The starting design is an antibody Fv modelled against protein ninG, with loops from both its heavy chain (HC) and light chain (LC) on the target.

Target sequence: MKKIDLPKLKKKAQEVFNRWIRERDKNFGCISCGGNVDHAGHYFSSGHYTILTFDEINVNGQCLRCNNFLHGNLIHYRMGLVERYGDKIVGELEIKSRNKVKKWDRVELEDIISKYKL

Starting design: VH: EVQLQQSGAELVRPGASVKLSCTTSGFSSDLYFMHWVKQRPEQGLEWIGRLNLIILEPKYDPKFQGKATITVDTSSNTAYLHLSSLTSEDTAVYYCDGERFWKGIDYWGPGTSVTVSS VL: DIVMTQSPSSLTVTTGEKVTMTCKSSQSLYDVYYKINVLTWYQQKPGQSPKLLIYWASTRYSGVPDRFTGSGSGTDFTLSISGVQAEDLAVYYCQNKLVYSNTFGAGTKLELK

Modelled complex:
């Protein structure tokens, strides 16, 4: 039997993870403005920083306006991260971003789906 | 150092409307919300609503929907509370208040007294 | 709608005594992911605007004396003042700080003998 292809499995893992992020943050609000949580937004984009695709610090709830209209609103995003996690953790995330690329294998993606399903 | 200045006391008749103003000497980048809070004589605090200063969207307590309207003039750093169809129940002190980083209302204005009498 | 119930409505105590007052929420304010409670305490002295006292149920705001202690979790919260001083004469309010709700309790009035 053929297994689900790896790009499709990664997409499913992202959908599961993003749903978990929105649920996690619904009572705290948008990381960048404090408004409603509509999306799971990224500090470092998942397209360019694949190592951070499933990083719980890199991905936070955002409102539609901040994520889409304000293009992620990254200045306020970083301010929100510092308030939520502190300078040290945000600095460690920024250092981790220097190793941009990770290829996610099938086992890792299946583990992510299992870990974050609601 | 955020300072909030509120407009002067108002004496108005039932059925009228009033527009209260609140001017800050400057919005800091970490001031996320401006709240309006009502306190009737010898009574407790009631949250009316807030303006999100990042995305410029108001949110209201359901009890004040249709009674209160919150607006802002960003060119003058002035927020407004418009109260319509005034009754004796609207006699109160109205505070404009600033909040940083979703921790609590950490800047309180001096309040504006509104008296509704025939 | 989240209802915040404070008790007692008033307290009369002597300087130096320990004071305890409570705040009960109609819904849990505990966040299992961040392990904090989204509850805030304010102090309003006679003739003054309120002041932020404690946030996240137990974290003192800058400049607040350590005789003020916030505690509790979920639906039941307590503000304690160890060694009450004359300047602590005030009404104390709790408030939930959820994204969708920001309601206040009715307050607890602290009076000194």
């Amino acid at each position: 039997m053929k297994k689900i292809d790896l790009p499709k499995l990664k997409k499913k893992a992202q959908e599961v993870f993003n749903r978990w992020i929105r649920e996690r943050d619904k009572n705290f609000g948008c990381i960048s403005c404090g408004g409603n949580v509509d999306h799971a937004g990224h500090y470092f984009s998942s397209g360019h920083y694949t190592i951070l695709t499933f990083d719980e610090i890199n991905v936070n709830g955002q409102c539609l306006r901040c994520n889409n209209f304000l293009h992620g609103n990254l200045i306020h995003y970083r301010m929100g991260l510092v308030e939520r996690y502190g300078d040290k953790i945000v600095g460690e995330l920024e250092i981790k971003s220097r190793n941009k690329v990770k290829k996610w294998d099938r086992v890792e993606l299946e583990d992510i789906i299992s870990k974050y399903k609601l | 150092e955020v300072q909030l200045q509120q407009s002067g006391a108002e004496l108005v008749r039932p059925g009228a409307s009033v527009k209260l103003s609140c001017t800050t000497s400057g919005f800091s980048s970490d001031l996320y919300f401006m709240h309006w809070v009502k306190q009737r004589p010898e009574q407790g605090l009631e949250w009316i609503g807030r303006l999100n200063l990042i995305i410029l969207e108001p949110k209201y307590d359901p009890k004040f929907q249709g009674k209160a309207t919150i607006t802002v003039d960003t060119s003058s750093n002035t927020a407004y509370l418009h109260l319509s169809s005034l009754t004796s129940e609207d006699t109160a002190v109205y505070y404009c208040d600033g909040e940083r980083f979703w921790k609590g209302i950490d800047y309180w204005g001096p309040g504006t007294s509104v008296t509704v009498s025939s | 709608d989240i209802v915040m119930t404070q008790s007692p409505s008033s307290l009369t105590v002597t300087t130096g005594e320990k004071v305890t007052m409570t705040c009960k929420s109609s819904q849990s304010l505990y966040d299992v992911y961040y392990k904090i409670n989204v509850l805030t305490w304010y102090q309003q002295k006679p003739g003054q605007s309120p002041k932020l006292l404690i946030y996240w149920a137990s974290t003192r705001y800058s400049g607040v004396p350590d005789r003020f202690t916030g505690s509790g979790s979920g639906t039941d919260f307590t503000l304690s003042i160890s060694g009450v001083q004359a300047e602590d004469l005030a009404v104390y309010y709790c408030q939930n700080k959820l994204v969708y709700s920001n309601t206040f309790g009715a307050g607890t009035k602290l009076e000194l003998k």

Numbering is sequential along each chain, and residues without an HC or LC label belong to the target. HC loops gather around Cys33 and Gly34 and reach Arg65, Met79 and Glu83, while LC loops cover Asn27, Phe28 and nearby helical residues, including Arg24. All structures and outcomes here are computed, not measured. Each step is compared with the reference, the best design up to that point.

The first step changes HC isoleucine 54 to aspartate, LC leucine 98 to valine and LC tyrosine 100 to asparagine. The isoleucine lies against Cys33 and His76, the leucine meets Asn27, and the tyrosine grazes it. With these replacements, predicted binding falls sharply. The variant has no reliable pose. Burying a charge beside Cys33 may be costly, but the three effects cannot be separated.

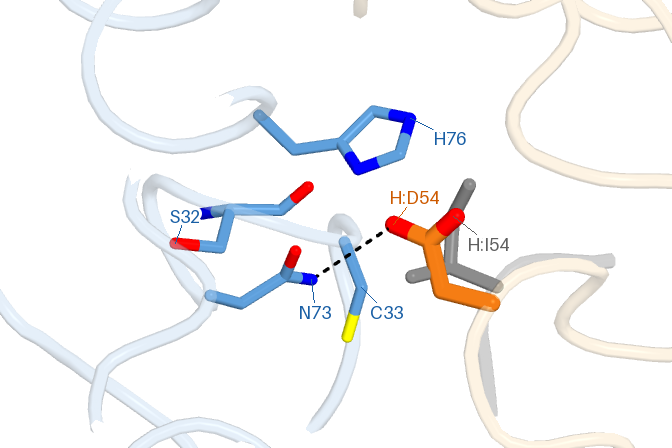
HC isoleucine 54 to aspartate near Cys33 and His76, with the old side chain gray, the new one orange and target residues blue. In every panel, a dashed line is a polar contact in that particular model; the text counts only contacts that most of the models share.

The next step changes LC tyrosine 33, which rests on Trp20 and Arg24, to isoleucine. Relative to the reference, this makes a poorer predicted binder. Isoleucine reaches the same residues, but HC contacts with Cys63 and Glu83 lapse as one with Gly34 forms. A flat ring probably covers the indole and arginine better than a branched chain.

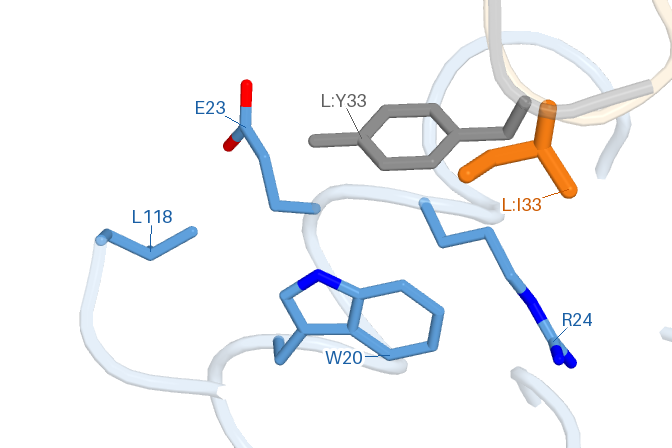
LC tyrosine 33 to isoleucine, with Trp20 and Arg24.

HC tyrosine 32, which contacts Cys33, is changed to phenylalanine. Predicted affinity stays about the same, and the reference stands. The ring keeps Cys33 and adds His76 and Met79, so neither the hydroxyl nor the extra packing seems to matter much.

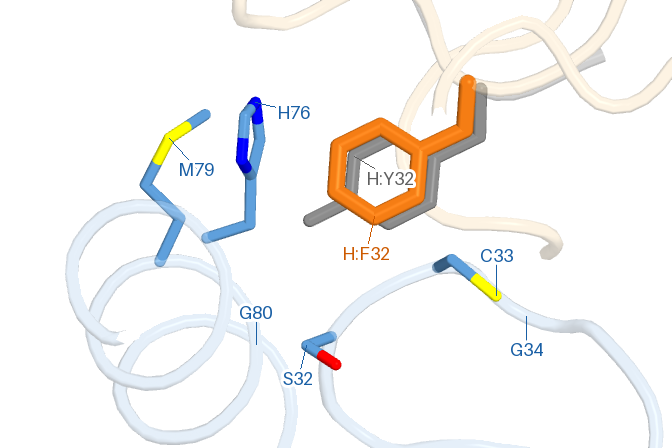
HC tyrosine 32 to phenylalanine, with Cys33, His76 and Met79.

Next, HC asparagine 52 goes to glutamate, LC tyrosine 33 to glutamine and LC isoleucine 36 to methionine. The asparagine hydrogen-bonds to the Cys33 backbone, the tyrosine covers Trp20 and Arg24, and the isoleucine touches Phe28. This form is predicted to grip far less tightly. No dependable pose emerges, perhaps because both chains' footholds are disturbed at once.

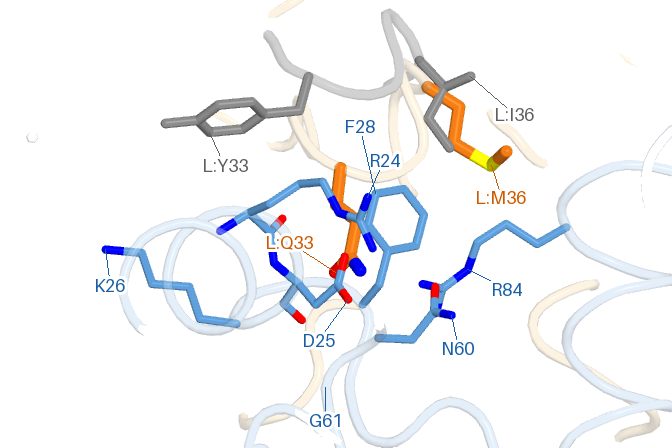
LC tyrosine 33 to glutamine and isoleucine 36 to methionine near Arg24 and Phe28, with the variant laid onto the earlier pose.

LC valine 99, lying against Asn27 and Phe28, is changed to alanine. The variant is a stronger predicted binder and becomes the reference. Alanine keeps Phe28 and forms a backbone-to-backbone hydrogen bond with Asn27, suggesting that a smaller side chain lets the loop approach more closely. LC Asp31 gains a hydrogen bond to Asn27 and LC Tyr34 one to Tyr85, while HC Trp102 shifts from Phe28 to Cys33.

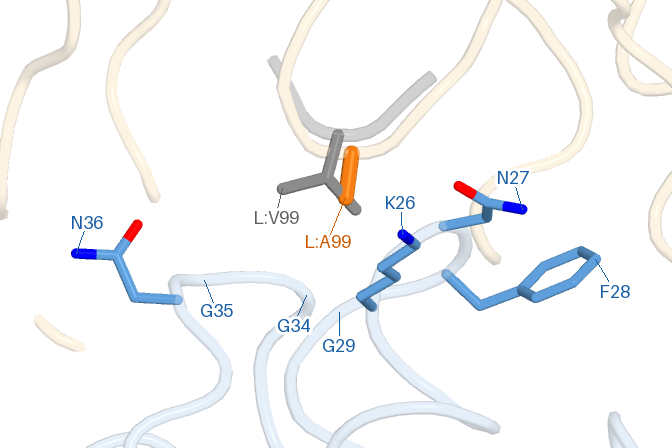
LC valine 99 to alanine, with Asn27 and Phe28.

The following step changes HC isoleucine 55 to tyrosine, HC lysine 103 to tyrosine and LC tyrosine 33 to valine. The old residues respectively contact Cys33 and Arg65, form a salt bridge with Glu83, and cover Trp20 and Arg24. When all three are replaced, predicted binding drops steeply. The pose is too uncertain to interpret; crowding, lost charge and the missing LC ring could each contribute.

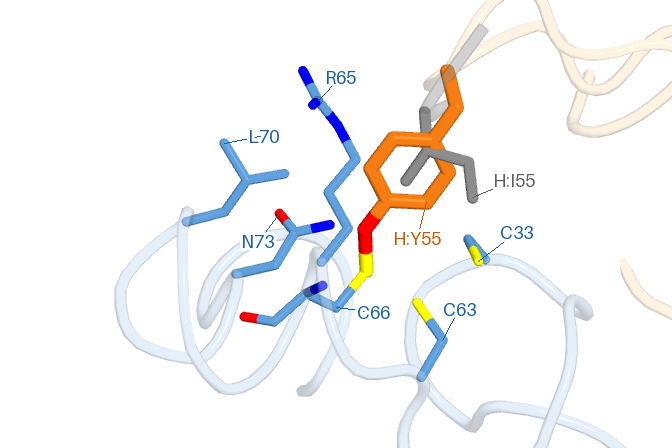
HC isoleucine 55 to tyrosine, with Cys33, Cys63 and Arg65.

HC tryptophan 102, now against Ile31, Cys33, Gly34 and Gly80, is changed to glutamate. This gives a better predicted binder than the reference and is carried forward. Glutamate forms a salt bridge with Arg84, and HC Phe101 takes over Ile31 and Gly80, although HC Lys103 loses its bridge to Glu83. The gain may reflect repacking of the loop as well as the new charge pair.

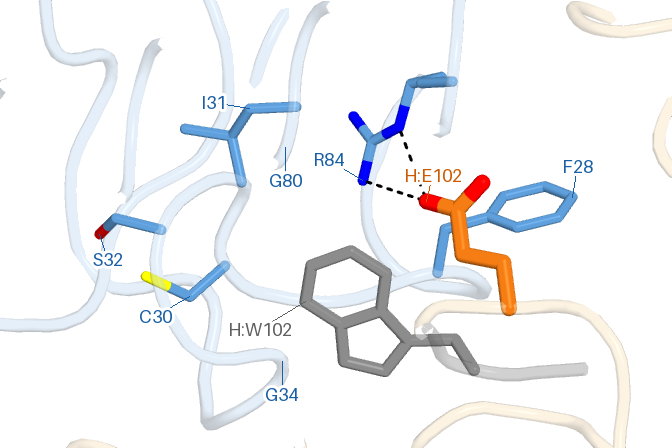
HC tryptophan 102 to glutamate, with Ile31, Gly34, Gly80 and Arg84.

HC tyrosine 32 then goes to glutamine, LC aspartate 31 to asparagine and LC valine 38 to phenylalanine. The tyrosine touches Cys33, the aspartate hydrogen-bonds to Asn27, and both LC residues meet Phe28. Predicted affinity rises, and all three enter the reference. Glutamine hydrogen-bonds to the Cys33 backbone, asparagine keeps Asn27 and adds a bond to the Arg24 backbone, and phenylalanine spans Asn27 and Phe28. LC Tyr30 also gains a backbone hydrogen bond to Asn27, while LC Tyr100 loses its bond there. Amides suit exposed backbone and a ring suits Phe28, but no single replacement can be credited.

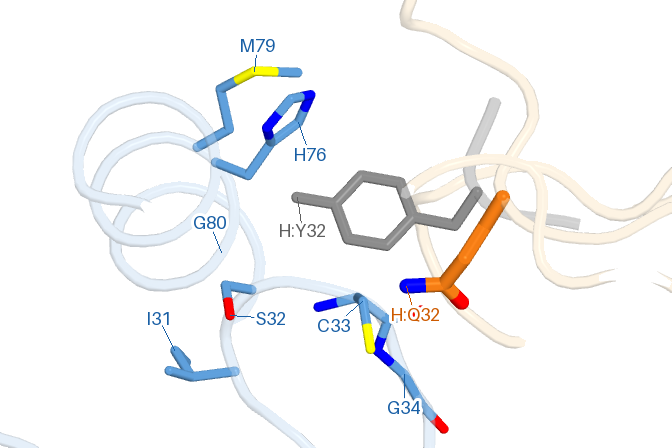
HC tyrosine 32 to glutamine, with Ser32, Cys33 and Gly34.

HC glutamate 102, which now rests on Glu83 without the Arg84 bridge, is changed back to tryptophan. This form is expected to grip about as tightly, so glutamate stays. Tryptophan touches Gly34, Gly80 and Glu83, but HC Gln32 leaves Cys33 and HC Glu57 loses its salt bridge to Arg65. These effects may cancel, and glutamate's earlier advantage appears to depend on its surroundings.

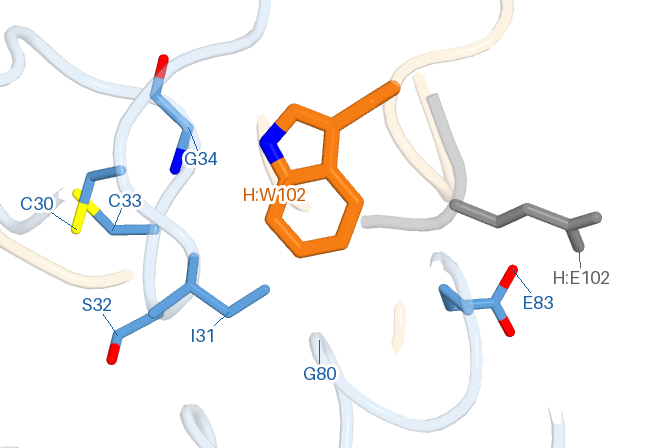
HC glutamate 102 to tryptophan near Gly34, Gly80 and Glu83, with the old binder laid onto the new pose.

HC lysine 59, which only brushes Asn36, is changed to isoleucine. The variant is predicted to bind about equally well and is not adopted. Isoleucine makes no lasting contact, consistent with a peripheral position.

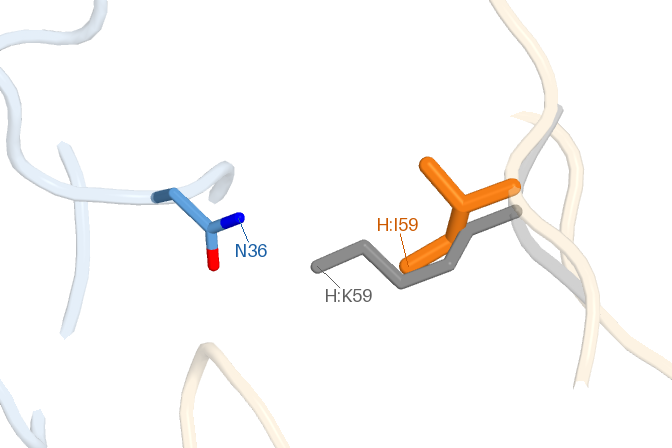
HC lysine 59 to isoleucine, with Asn36.

HC lysine 103, by now without a persistent target contact, is changed to leucine. With this replacement, predicted binding declines greatly. Leucine lies against Glu83, while hydrogen bonds from LC Tyr30 to Asn27 and LC Tyr33 to Glu56 disappear. The contacts hardly explain so large a loss; lysine may support the loop or offset nearby negative charge.

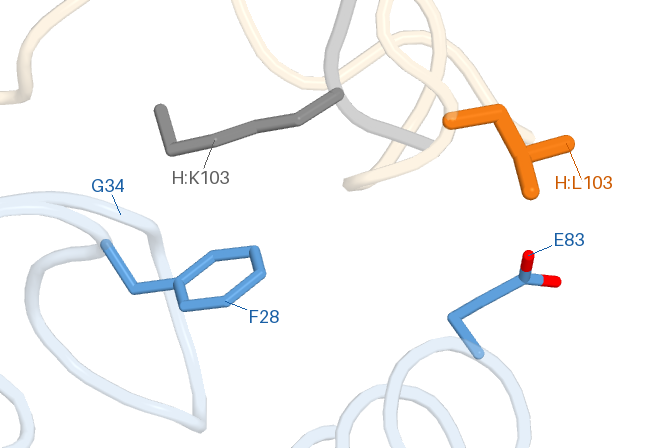
HC lysine 103 to leucine, with Phe28, Gly34 and Glu83.

Another step changes HC lysine 59 to alanine, LC tyrosine 34 to valine and LC tyrosine 100 to asparagine. The lysine grazes Asn36, and LC Tyr100 lies on Lys26 and Asn27. LC Tyr34 hydrogen-bonds to Arg24, Asp25 and Tyr85 and also touches Phe28 and Arg84. Against the reference, the result is a much poorer predicted binder. Alanine makes no stable contact, asparagine bonds to Asn36, and valine retains only packing with Arg24 and Phe28. Losing the LC Tyr34 network is a plausible cause, though it is not tested alone.

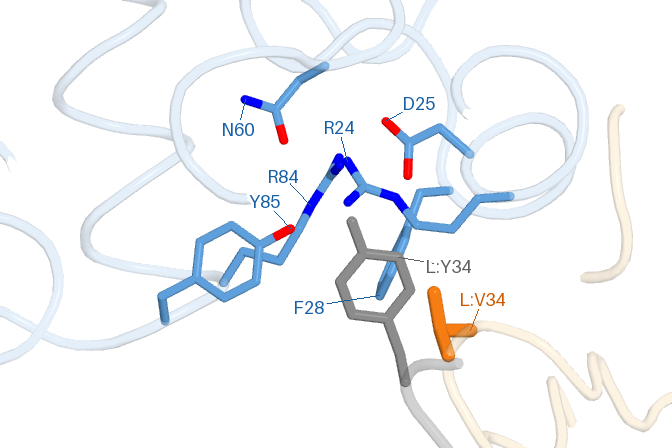
LC tyrosine 34 to valine, with Arg24, Asp25, Phe28, Arg84 and Tyr85.

LC isoleucine 36, in contact with Phe28, is changed to valine. Predicted affinity falls markedly. Valine no longer holds Phe28, HC Phe101 leaves Ser32 and Gly80, and the LC Tyr30 bond to Asn27 is lost. One carbon's worth of reach apparently helps seat both chains.

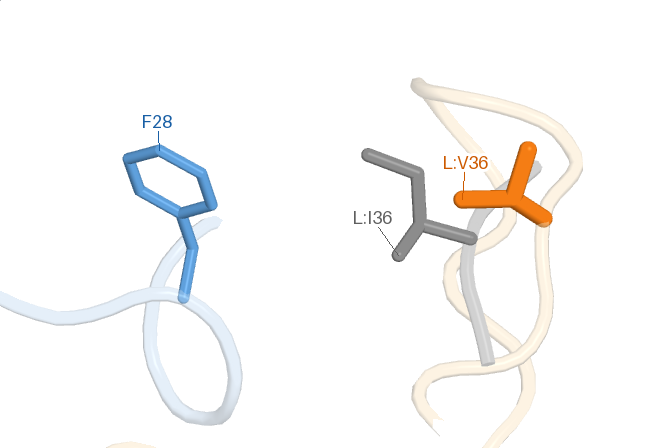
LC isoleucine 36 to valine, with Phe28.

LC phenylalanine 38, spanning Asn27 and Phe28, is changed to serine. The serine form has a far weaker predicted grip. It scarcely reaches Phe28, and LC Tyr30 and LC Asn31 lose their bonds to Asn27. New contacts elsewhere, including HC Phe101 with His76, do not compensate, suggesting that nonpolar bulk here steadies the neighbouring hydrogen bonds.

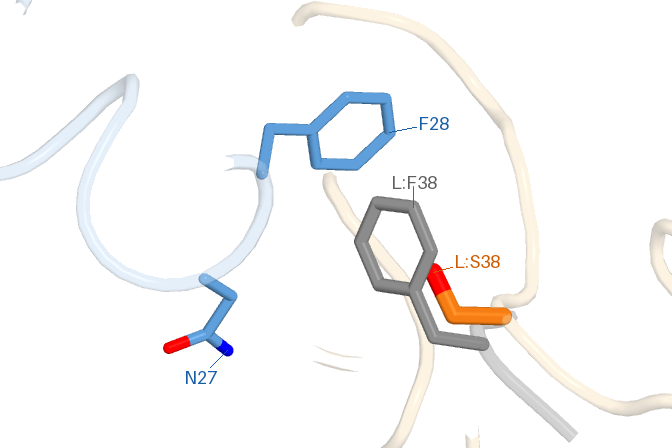
LC phenylalanine 38 to serine, with Asn27 and Phe28.

HC asparagine 52, which touches Cys33 and hydrogen-bonds to its backbone, is changed to aspartate. The variant is a much weaker predicted binder. It has no trustworthy pose. Aspartate is similar in shape but charged and unable to donate a side-chain hydrogen bond, which could also explain the outcome of the earlier variant with glutamate here.

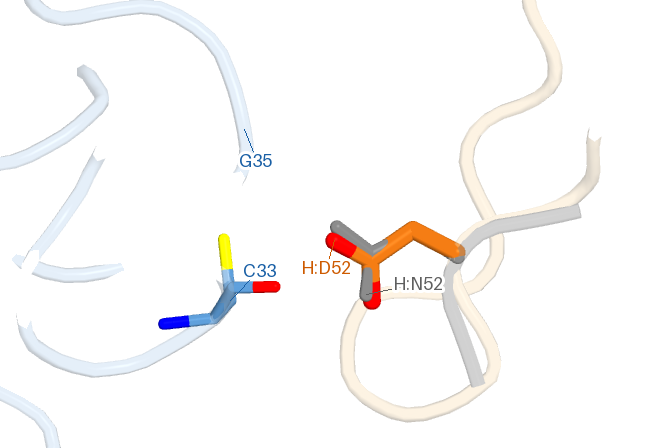
HC asparagine 52 to aspartate near Cys33 and Gly35, with the variant laid onto the earlier pose.

The best design carries HC Gln32, HC Glu102, LC Asn31, LC Phe38 and LC Ala99. It has a confidently modelled interface and is predicted to bind far better than the start.

Final design: VH: EVQLQQSGAELVRPGASVKLSCTTSGFSSDLQFMHWVKQRPEQGLEWIGRLNLIILEPKYDPKFQGKATITVDTSSNTAYLHLSSLTSEDTAVYYCDGERFEKGIDYWGPGTSVTVSS VL: DIVMTQSPSSLTVTTGEKVTMTCKSSQSLYNVYYKINFLTWYQQKPGQSPKLLIYWASTRYSGVPDRFTGSGSGTDFTLSISGVQAEDLAVYYCQNKLAYSNTFGAGTKLELK

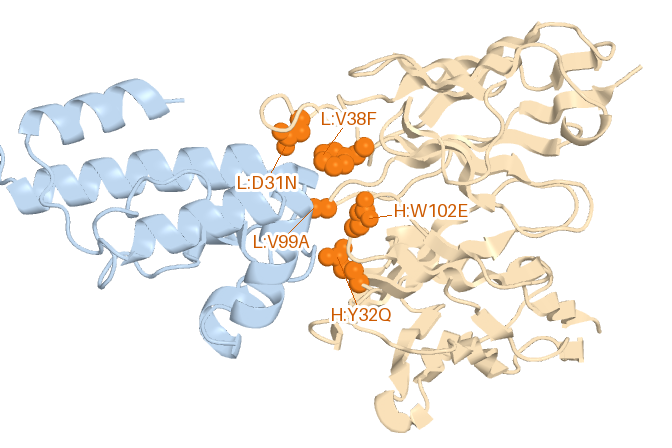
The whole final complex, with the target pale blue, the binder pale orange and side chains that differ from the start as orange spheres.

The predictions favor a binder that holds two patches. At Asn27 and Phe28, they favor nonpolar bulk from LC Ile36 and LC Phe38, with a small residue at LC 99 allowing backbone pairing. Beside these, the preferred design has an amide at LC 31, a ring at LC 33 over Trp20 and Arg24, and LC Tyr34 bonding to Arg24, Asp25 and Tyr85. At Cys33, they favor the neutral amide of HC Asn52, with HC Ile54, HC Ile55 and, nearby, HC Phe101 supplying packing. HC 32, 59 and 102 tolerate some variation, whereas HC Lys103 is best retained despite lacking a steady contact. The predictions argue against acidic residues beside Cys33, removing the LC tyrosine rings near Arg24, and shortening LC 36 or 38.